# Nanobody design against a DUF2282 domain-containing protein

The target was a DUF2282 domain-containing protein from Hyphomicrobiales.

Target sequence: MKLTIIASALLLATAAHSAQPYTLTAKESQIAELSATNYAKEKDATFVSCSNQCTRDDHHVACVIADKSGAKSEVQCSYKTPGCLTQ

Starting nanobody, numbered sequentially along the chain: QVQLQESGGGLVQPGGSLRLSCIASGRTSSIYFMGWFRQVPGKERTFVSGIMWKDDDTYYVNSVKGRFTISRDRAKNTVYLQMNSLKPEDTAVYYCAAGESFFSPDYWGQGTQVTVSS

Structure prediction before any mutation:
């Protein structure tokens, strides 16, 4: 009597949502910086930087802002339509 | 050097409309971007809407999309902001801005007050 063990691979390939790096164009980087700068000003904070690469499929990149004490936080900011996701 | 002159501010009720105008003069061939920023007391100026002079691409913050429309008259070196469905939170001094750098204004107008209240 042969016992067959079926190993289930739970790896679901989401090839349509592959996290391929996307490098922002110069214009897209300026839009992301405007987004983060506008967001920082509304929070009484200052803009620090934005990533020039995105692995997300939502037209946002990670940007860094600093509060009055210099404490930094990360916010996702659009490189298409000026604005950042609220946390 | 570029000079910017705003007009069209005023007092309106919620749901009302205003049209802001900004006329640019001087060395306007150096302008790559024109747009509108707004400022409430105690806060820094924040971007509202802008237009790229070269390719006419338009940009809006999410809070004004669908309500505000930026446009231009190239012959008059004028940019317009049509503001519809105005809300009390749109109350601010609106500044016209322009510059050579993308979204980094080098020139500012004096500002025009927009007040939305019942």
């Amino acid at each position: 009597m042969k016992l067959t063990i079926i190993a289930s691979a739970l790896l679901l390939a989401t090839a349509a949502h592959s996290a391929q790096p996307y490098t922002l164009t110069a214009k897209e980087s300026q839009i992301a910086e405007l987004s983060a700068t506008n967001y920082a000003k509304e929070k009484d904070a200052t803009f620090v930087s934005c990533s020039n690469q995105c692995t997300r499929d939502d037209h946002h990149v990670a940007c860094v802002i600093a509060d009055k004490s210099g404490a930094k936080s990360e916010v996702q900011c659009s490189y298409k339509t000026p604005g950042c996701l609220t946390q | 050097q570029v000079q910017l002159q705003e007009s069209g501010g005023g007092l309106v009720q919620p749901g009302g409309s205003l049209r802001l105008s900004c006329i640019a003069s001087g060395r306007t061939s150096s302008i790559y971007f024109m747009g509108w920023f707004r400022q409430v007391p105690g806060k820094e100026r924040t971007f509202v809407s802008g237009i790229m002079w070269k390719d006419d691409d338009t940009y809006y913050v999410n809070s004004v999309k669908g309500r505000f429309t930026i446009s231009r008259d190239r012959a008059k070196n004028t940019v317009y902001l049509q503001m519809n469905s105005l809300k009390p939170e749109d109350t601010a001094v609106y500044y016209c801005a322009a510059g050579e750098s993308f979204f980094s204004p080098d020139y500012w107008g004096q500002g025009t007050q927009v007040t939305v209240s019942s």

All structures here were computed, and every outcome reflects how a model judged the predicted interface rather than a measurement.

## The CDR2 and CDR3 loops

The first candidate, Y59G+F102H, removed the binder's Tyr59 side chain in CDR2 and put a smaller, more polar ring in place of Phe102 in CDR3. The model could not place the starting design reliably, so neither old residue had known contacts. The candidate ranked worse than this parent. Its placement was also uncertain, and the two mutations could not be judged separately.

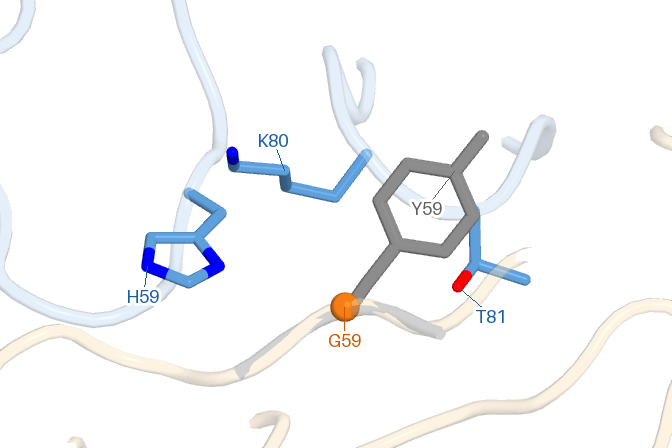
Y59G with target His59, Lys80 and Thr81, the old binder overlaid on the new pose; in close-ups the old side chain is gray, the new one orange and target residues blue. These views use one predicted model apiece and draw its polar contacts as dashes; the text counts only contacts that most of the models share.

D55T+F102R took a negative charge out of CDR2 and added a positive one to CDR3, again at residues with no known partners. It scored below the parent. No dependable binding geometry emerged to show which mutation was responsible.

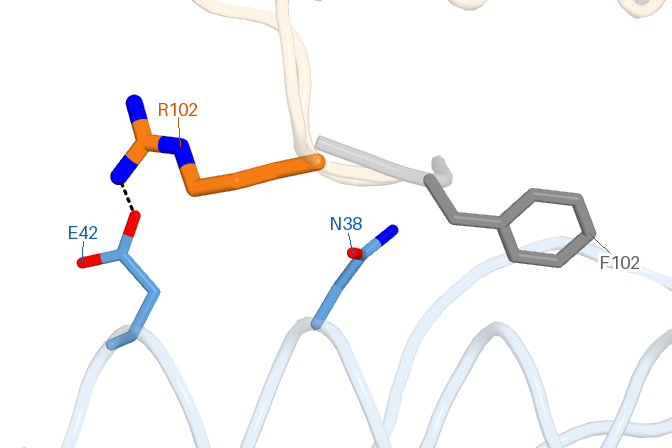
F102R with target Asn38 and Glu42, the old binder overlaid on the new pose.

Y59S kept a hydroxyl at binder position 59 but discarded the ring of the unplaced tyrosine. By the model, this candidate was less likely to bind. There were no trustworthy contacts to explain why, though a hydroxyl on a short side chain was evidently no substitute for tyrosine.

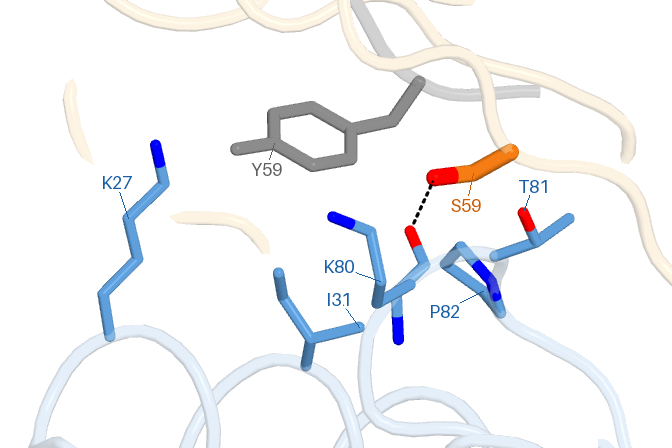
Y59S with target Lys27, Ile31, Lys80, Thr81 and Pro82.

D57T exchanged another CDR2 aspartate, its partners likewise unknown, for neutral, branched threonine. The candidate ranked worse. The complex remained ill defined, so either charge or shape could have mattered.

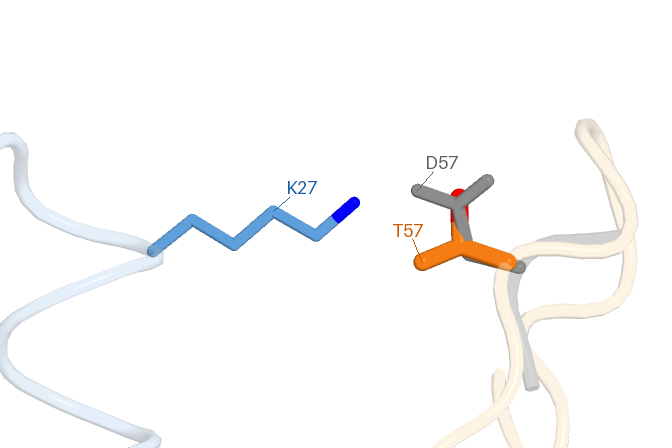
D57T with target Lys27.

D55N was a finer change to the same unplaced loop, since asparagine has nearly the shape of aspartate without its charge. It scored below the parent. Although no contacts could be assigned, the result suggested that the negative charge at binder position 55 was useful.

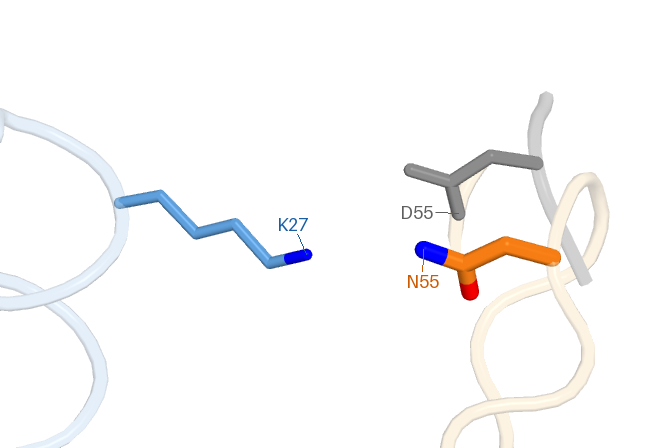
D55N with target Lys27.

F102Y added a hydroxyl to the binder's Phe102, which still had no established partner. This candidate ranked better and became the parent. The model now settled on a pose, with Tyr102 resting against target Gln30. Tyrosine keeps the broad aromatic face while adding a polar tip, which may have suited a surface bearing a polar side chain such as glutamine.

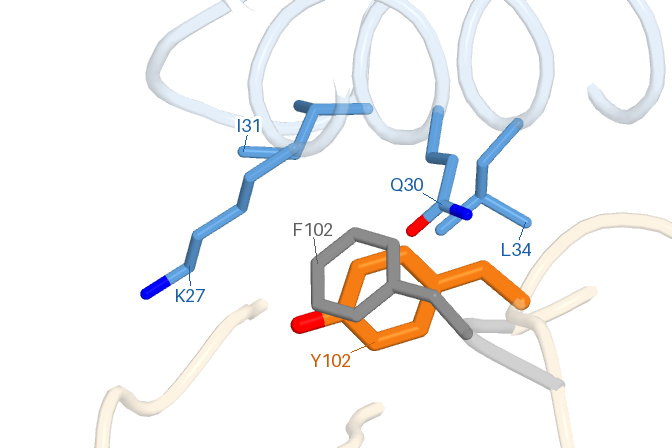
F102Y with target Lys27, Gln30, Ile31 and Leu34.

## Around target Lys27 and Gln30

In the new parent, the binder's Tyr59 hydrogen-bonded to target Lys27 and lay against target Ile31 and Pro82. Y59R replaced it with a long, positively charged side chain. The candidate scored far below the parent, and the model could no longer place it with confidence. Arginine probably fitted the nonpolar patch poorly while bringing a like charge close to Lys27.

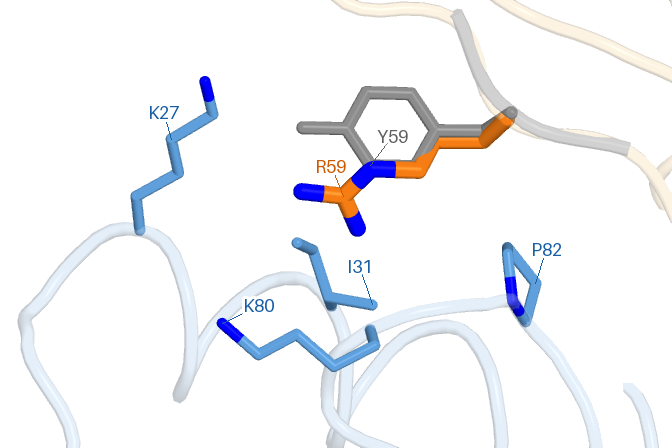
Y59R with target Lys27, Ile31, Lys80 and Pro82, the variant overlaid on the parent's pose.

Y59H+Y102H put histidine in place of two binder tyrosines, the one touching target Lys27, Ile31 and Pro82 and the one touching Gln30. It ranked far worse and had no settled pose. The smaller, more polar rings may have lacked the reach and packing surface of tyrosine, but the loss could not be divided between them.

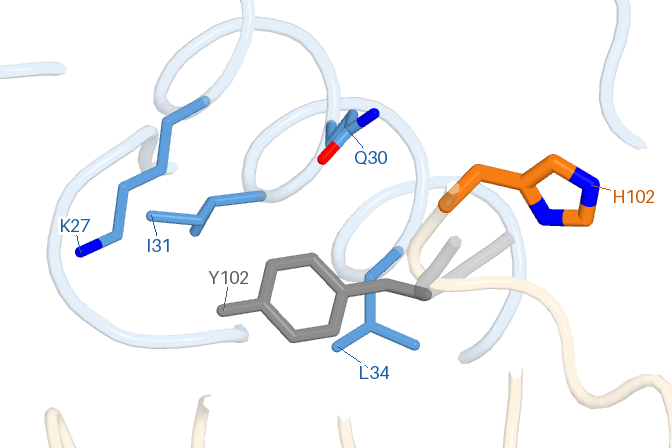
Y102H with target Lys27, Gln30, Ile31 and Leu34, the variant overlaid on the parent's pose.

D57N neutralized the binder's Asp57, which formed a salt bridge with target Lys27. The model judged the candidate much less likely to bind and found no reliable arrangement for it. An amide can accept a hydrogen bond from lysine but cannot balance its charge. Since threonine had also fared poorly here, the charge pairing was probably what counted.

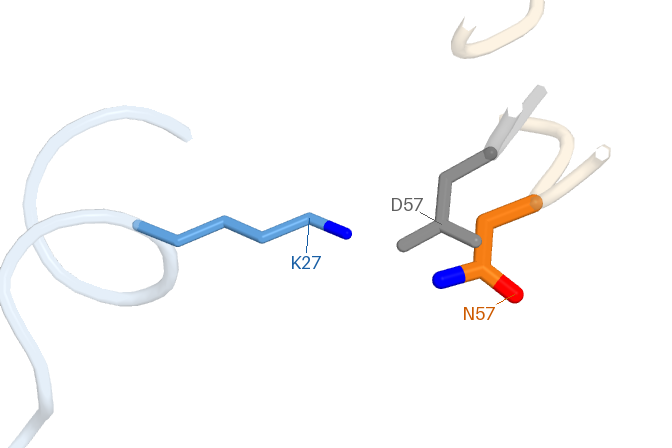
D57N with target Lys27.

## CDR3 and the helix around target Glu33

The binder's Phe103 leaned on target Glu33, and F103W enlarged its ring system. This candidate ranked far worse, with its position on the target left uncertain. A plausible reading was that the bulky indole had too little room beside the helix.

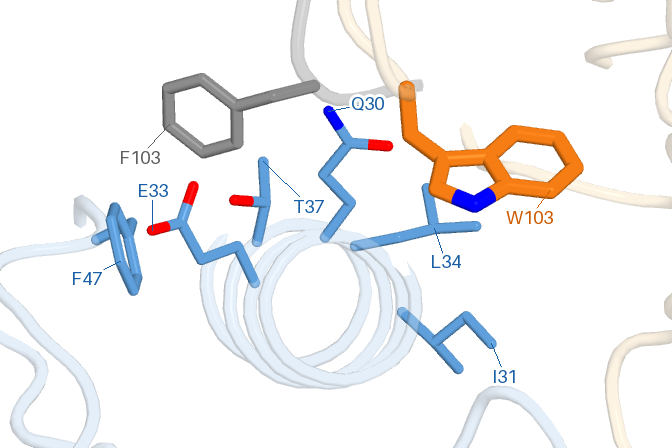
F103W with target Gln30, Ile31, Glu33, Leu34, Thr37 and Phe47, the variant overlaid on the parent's pose.

Y59K+S101R introduced positive charges at the binder's Tyr59, the partner of target Lys27, Ile31 and Pro82, and at Ser101, which made no consistent contact. It scored far below the parent and could not be placed reliably. Lysine may have repelled target Lys27, as suspected for arginine at position 59, but a contribution from S101R could not be excluded.

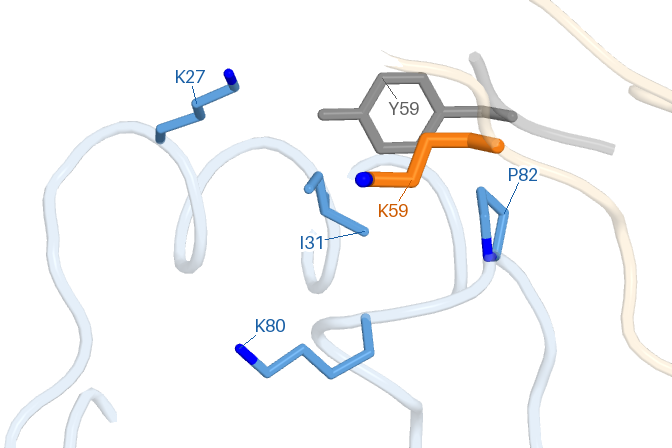
Y59K with target Lys27, Ile31, Lys80 and Pro82.

F103L replaced the ring beside target Glu33 with a smaller aliphatic side chain. The candidate ranked about level with the parent, which was retained. Leu103 touched target Gln30, Glu33 and Leu34, and the binder's framework residue Thr46 reached target Asn38. However, binder Lys65 lost its hydrogen bond to target Thr81, and Tyr102 no longer packed against Gln30. The gains and losses may have cancelled; an aromatic ring did not appear essential here.

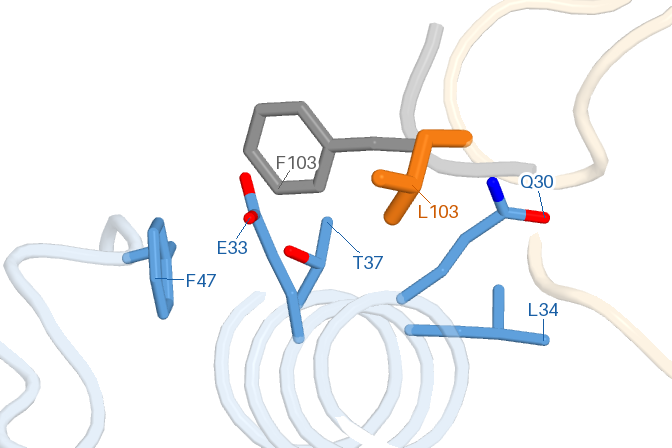
F103L with target Gln30, Glu33, Leu34, Thr37 and Phe47.

F103A cut the same Glu33-facing side chain down to a methyl group. It scored far above the parent and took its place. Ala103 still touched target Glu33. Elsewhere, binder Thr46 met target Asn38 and binder Met52 met target Lys27, although Tyr102 gave up its packing on Gln30. Taken with tryptophan and leucine, this suggested that a small residue let the nanobody seat better against the helix, allowing contacts well away from the mutation.

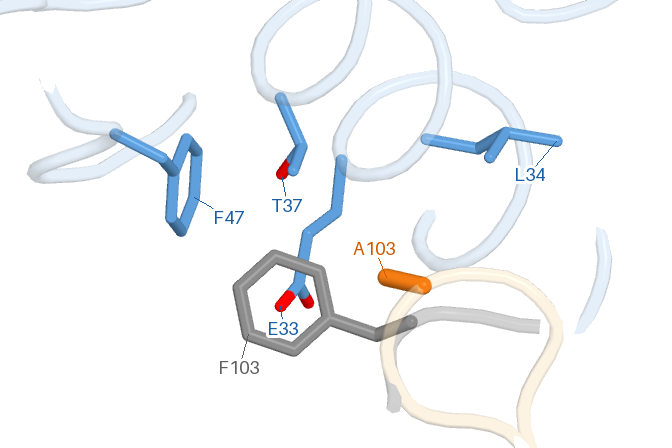
F103A with target Glu33, Leu34, Thr37 and Phe47.

In this parent, the binder's Ser101 only grazed target Gln30. S101K lengthened it and added a positive charge. The candidate ranked far worse and lacked a well-defined pose. So marginal a contact did not explain the drop; an effect on the shape of CDR3 in this particular background was one possibility.

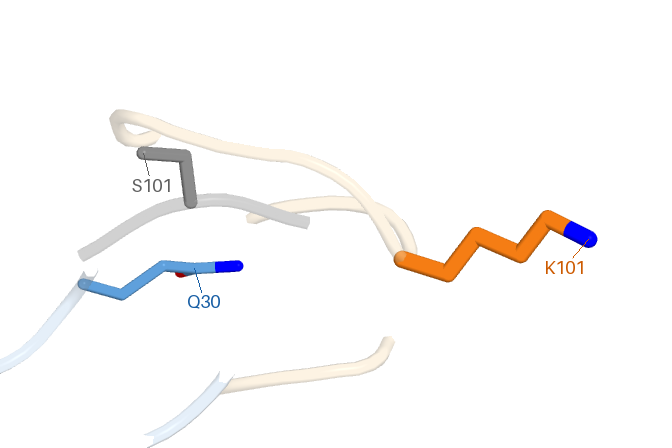
S101K with target Gln30, the variant overlaid on the parent's pose.

## The Ile31–Pro82 patch and the neighboring helix face

Y59F removed only the hydroxyl from the binder's Tyr59, which now both hydrogen-bonded to and packed against target Lys27, besides covering Ile31 and Pro82. By the model, the candidate was far less likely to bind. Phe59 kept the Ile31 and Pro82 contacts but lost hold of Lys27, and renewed packing of binder Tyr102 on target Gln30 did not compensate. This clean comparison pointed to the hydroxyl's bond with Lys27 as a major contribution.

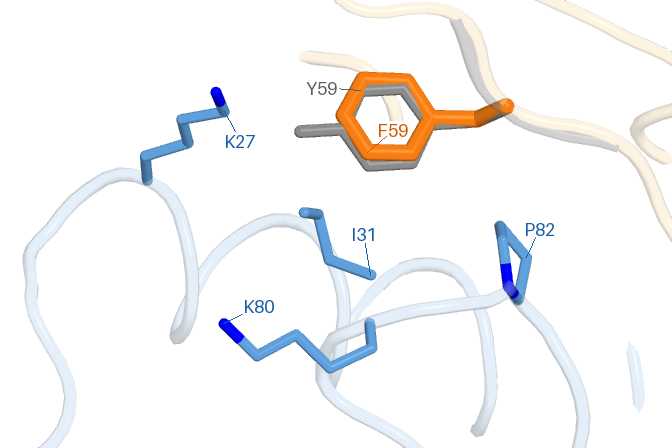
Y59F with target Lys27, Ile31, Lys80 and Pro82.

S101D put a negative charge on the binder residue that brushed target Gln30. It scored far below the parent, and its placement became unreliable. The contacts again offered no explanation. Because both signs of charge had fared badly in this parent, simple attraction or repulsion seemed an unlikely cause.

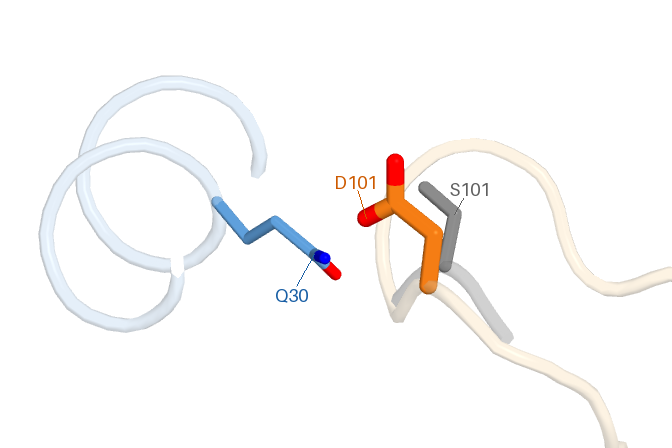
S101D with target Gln30, the variant overlaid on the parent's pose.

Y59V substituted a short, branched hydrophobic residue for the tyrosine spanning target Lys27, Ile31 and Pro82. The candidate ranked far worse. Val59 still reached Ile31 and Pro82, but not Lys27. Binder Thr46 also parted from target Asn38, and binder Tyr102 from target Ile31. As with phenylalanine, covering the nonpolar patch alone was apparently insufficient.

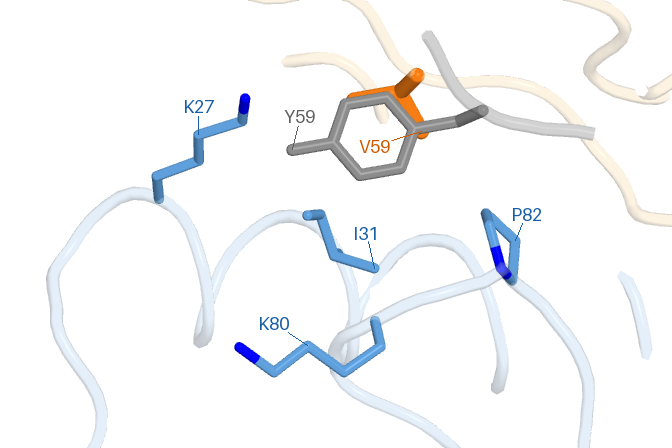
Y59V with target Lys27, Ile31, Lys80 and Pro82.

A103S added a hydroxyl to the binder's Ala103, which sat against target Glu33. It scored below the parent. Ser103 kept that contact and formed a hydrogen bond to Glu33, while binder Thr46 lost target Asn38. A new hydrogen bond need not be a net gain, because polar groups must give up water to form it. This site seemed to prefer a side chain that was nonpolar as well as small.

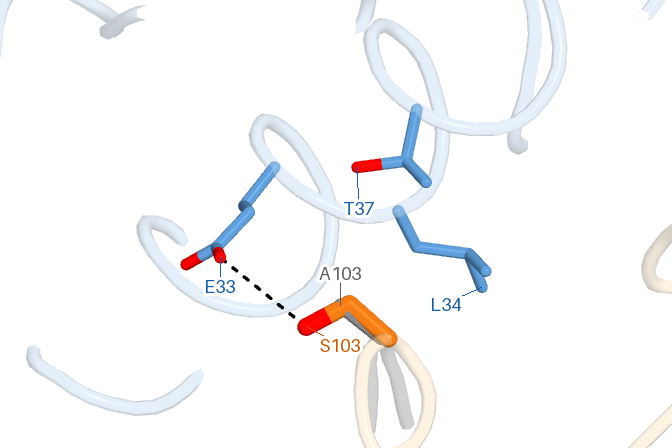
A103S with target Glu33, Leu34 and Thr37.

## CDR1 and CDR3

I31G+S101K removed the side chain of the binder's own Ile31, a CDR1 residue with no consistent target contact, and placed lysine at Ser101, at the fringe of target Gln30. The candidate ranked far better and became the parent. Gly31 made no lasting contact, and Lys101 merely skimmed Gln30. The changes lay elsewhere: binder Phe33 and Ala103 gained packing on target Leu34, and binder Tyr102 regained Gln30, while binder Thr46 lost Asn38.

S101K alone had ranked far worse against the same parent, so Gly31 made the difference when lysine was present. It may have supplied room or flexibility for the loops to settle. I31G was never tried alone, so whether Lys101 helped or was merely tolerated remained unknown.

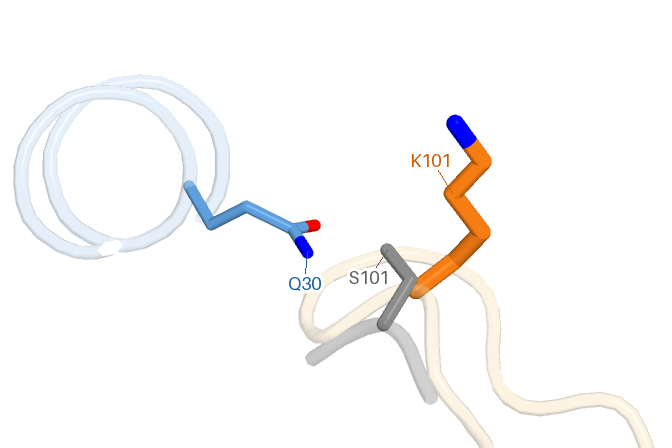
S101K with target Gln30.

## The assembled interface

The best design overall carried I31G+S101K+F102Y+F103A. It ranked far better than the starting nanobody, and its interface was predicted with confidence.

Final sequence: QVQLQESGGGLVQPGGSLRLSCIASGRTSSGYFMGWFRQVPGKERTFVSGIMWKDDDTYYVNSVKGRFTISRDRAKNTVYLQMNSLKPEDTAVYYCAAGEKYASPDYWGQGTQVTVSS

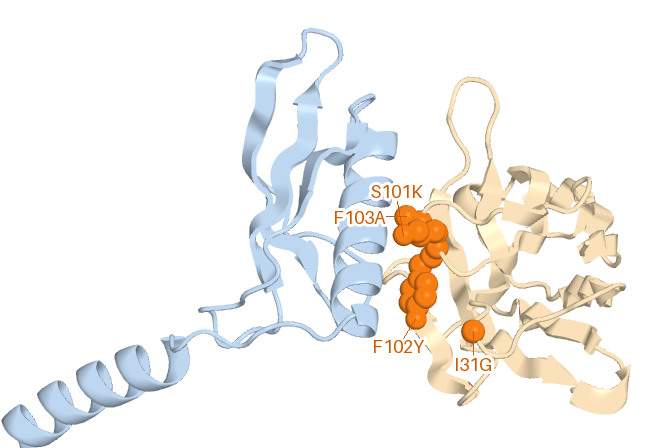
The whole final complex, with the target pale blue, the binder pale orange and the side chains that differ from the start shown as orange spheres.

In this model, CDR2 gathered around target Lys27, while CDR3 followed the helix from Lys27 to Thr37, with backbone hydrogen bonds linking binder Glu100 and Tyr102 to target Gln30. The framework extended the interface. Binder Lys43 formed a salt bridge with target Asp44, and binder residues 44 to 46 met target Lys41. Binder Phe47 packed on target Leu34 and Pro82 and made a backbone hydrogen bond with Asn38, while binder Lys65 bonded to target Thr81. These framework residues were never mutated, so their importance was untested.

## What the target wanted from a binder

The predictions favored negative charges at binder positions 55 and 57, both of which formed salt bridges with target Lys27 in the final design. They favored tyrosine at 59, whose ring covered target Ile31 and Pro82 while its hydroxyl reached Lys27. In CDR3 they favored tyrosine at 102, lying along target Lys27, Gln30 and Ile31, and a small nonpolar alanine at 103, against Glu33, Leu34 and Thr37. Glycine at binder position 31 and lysine at 101 were favored as a pair, apparently through indirect effects.

The changes to avoid, by the model, were neutralizing either aspartate, replacing Tyr59 even with phenylalanine, putting a bulky or polar side chain in place of Ala103, and charging position 101 while the binder still carried Ile31.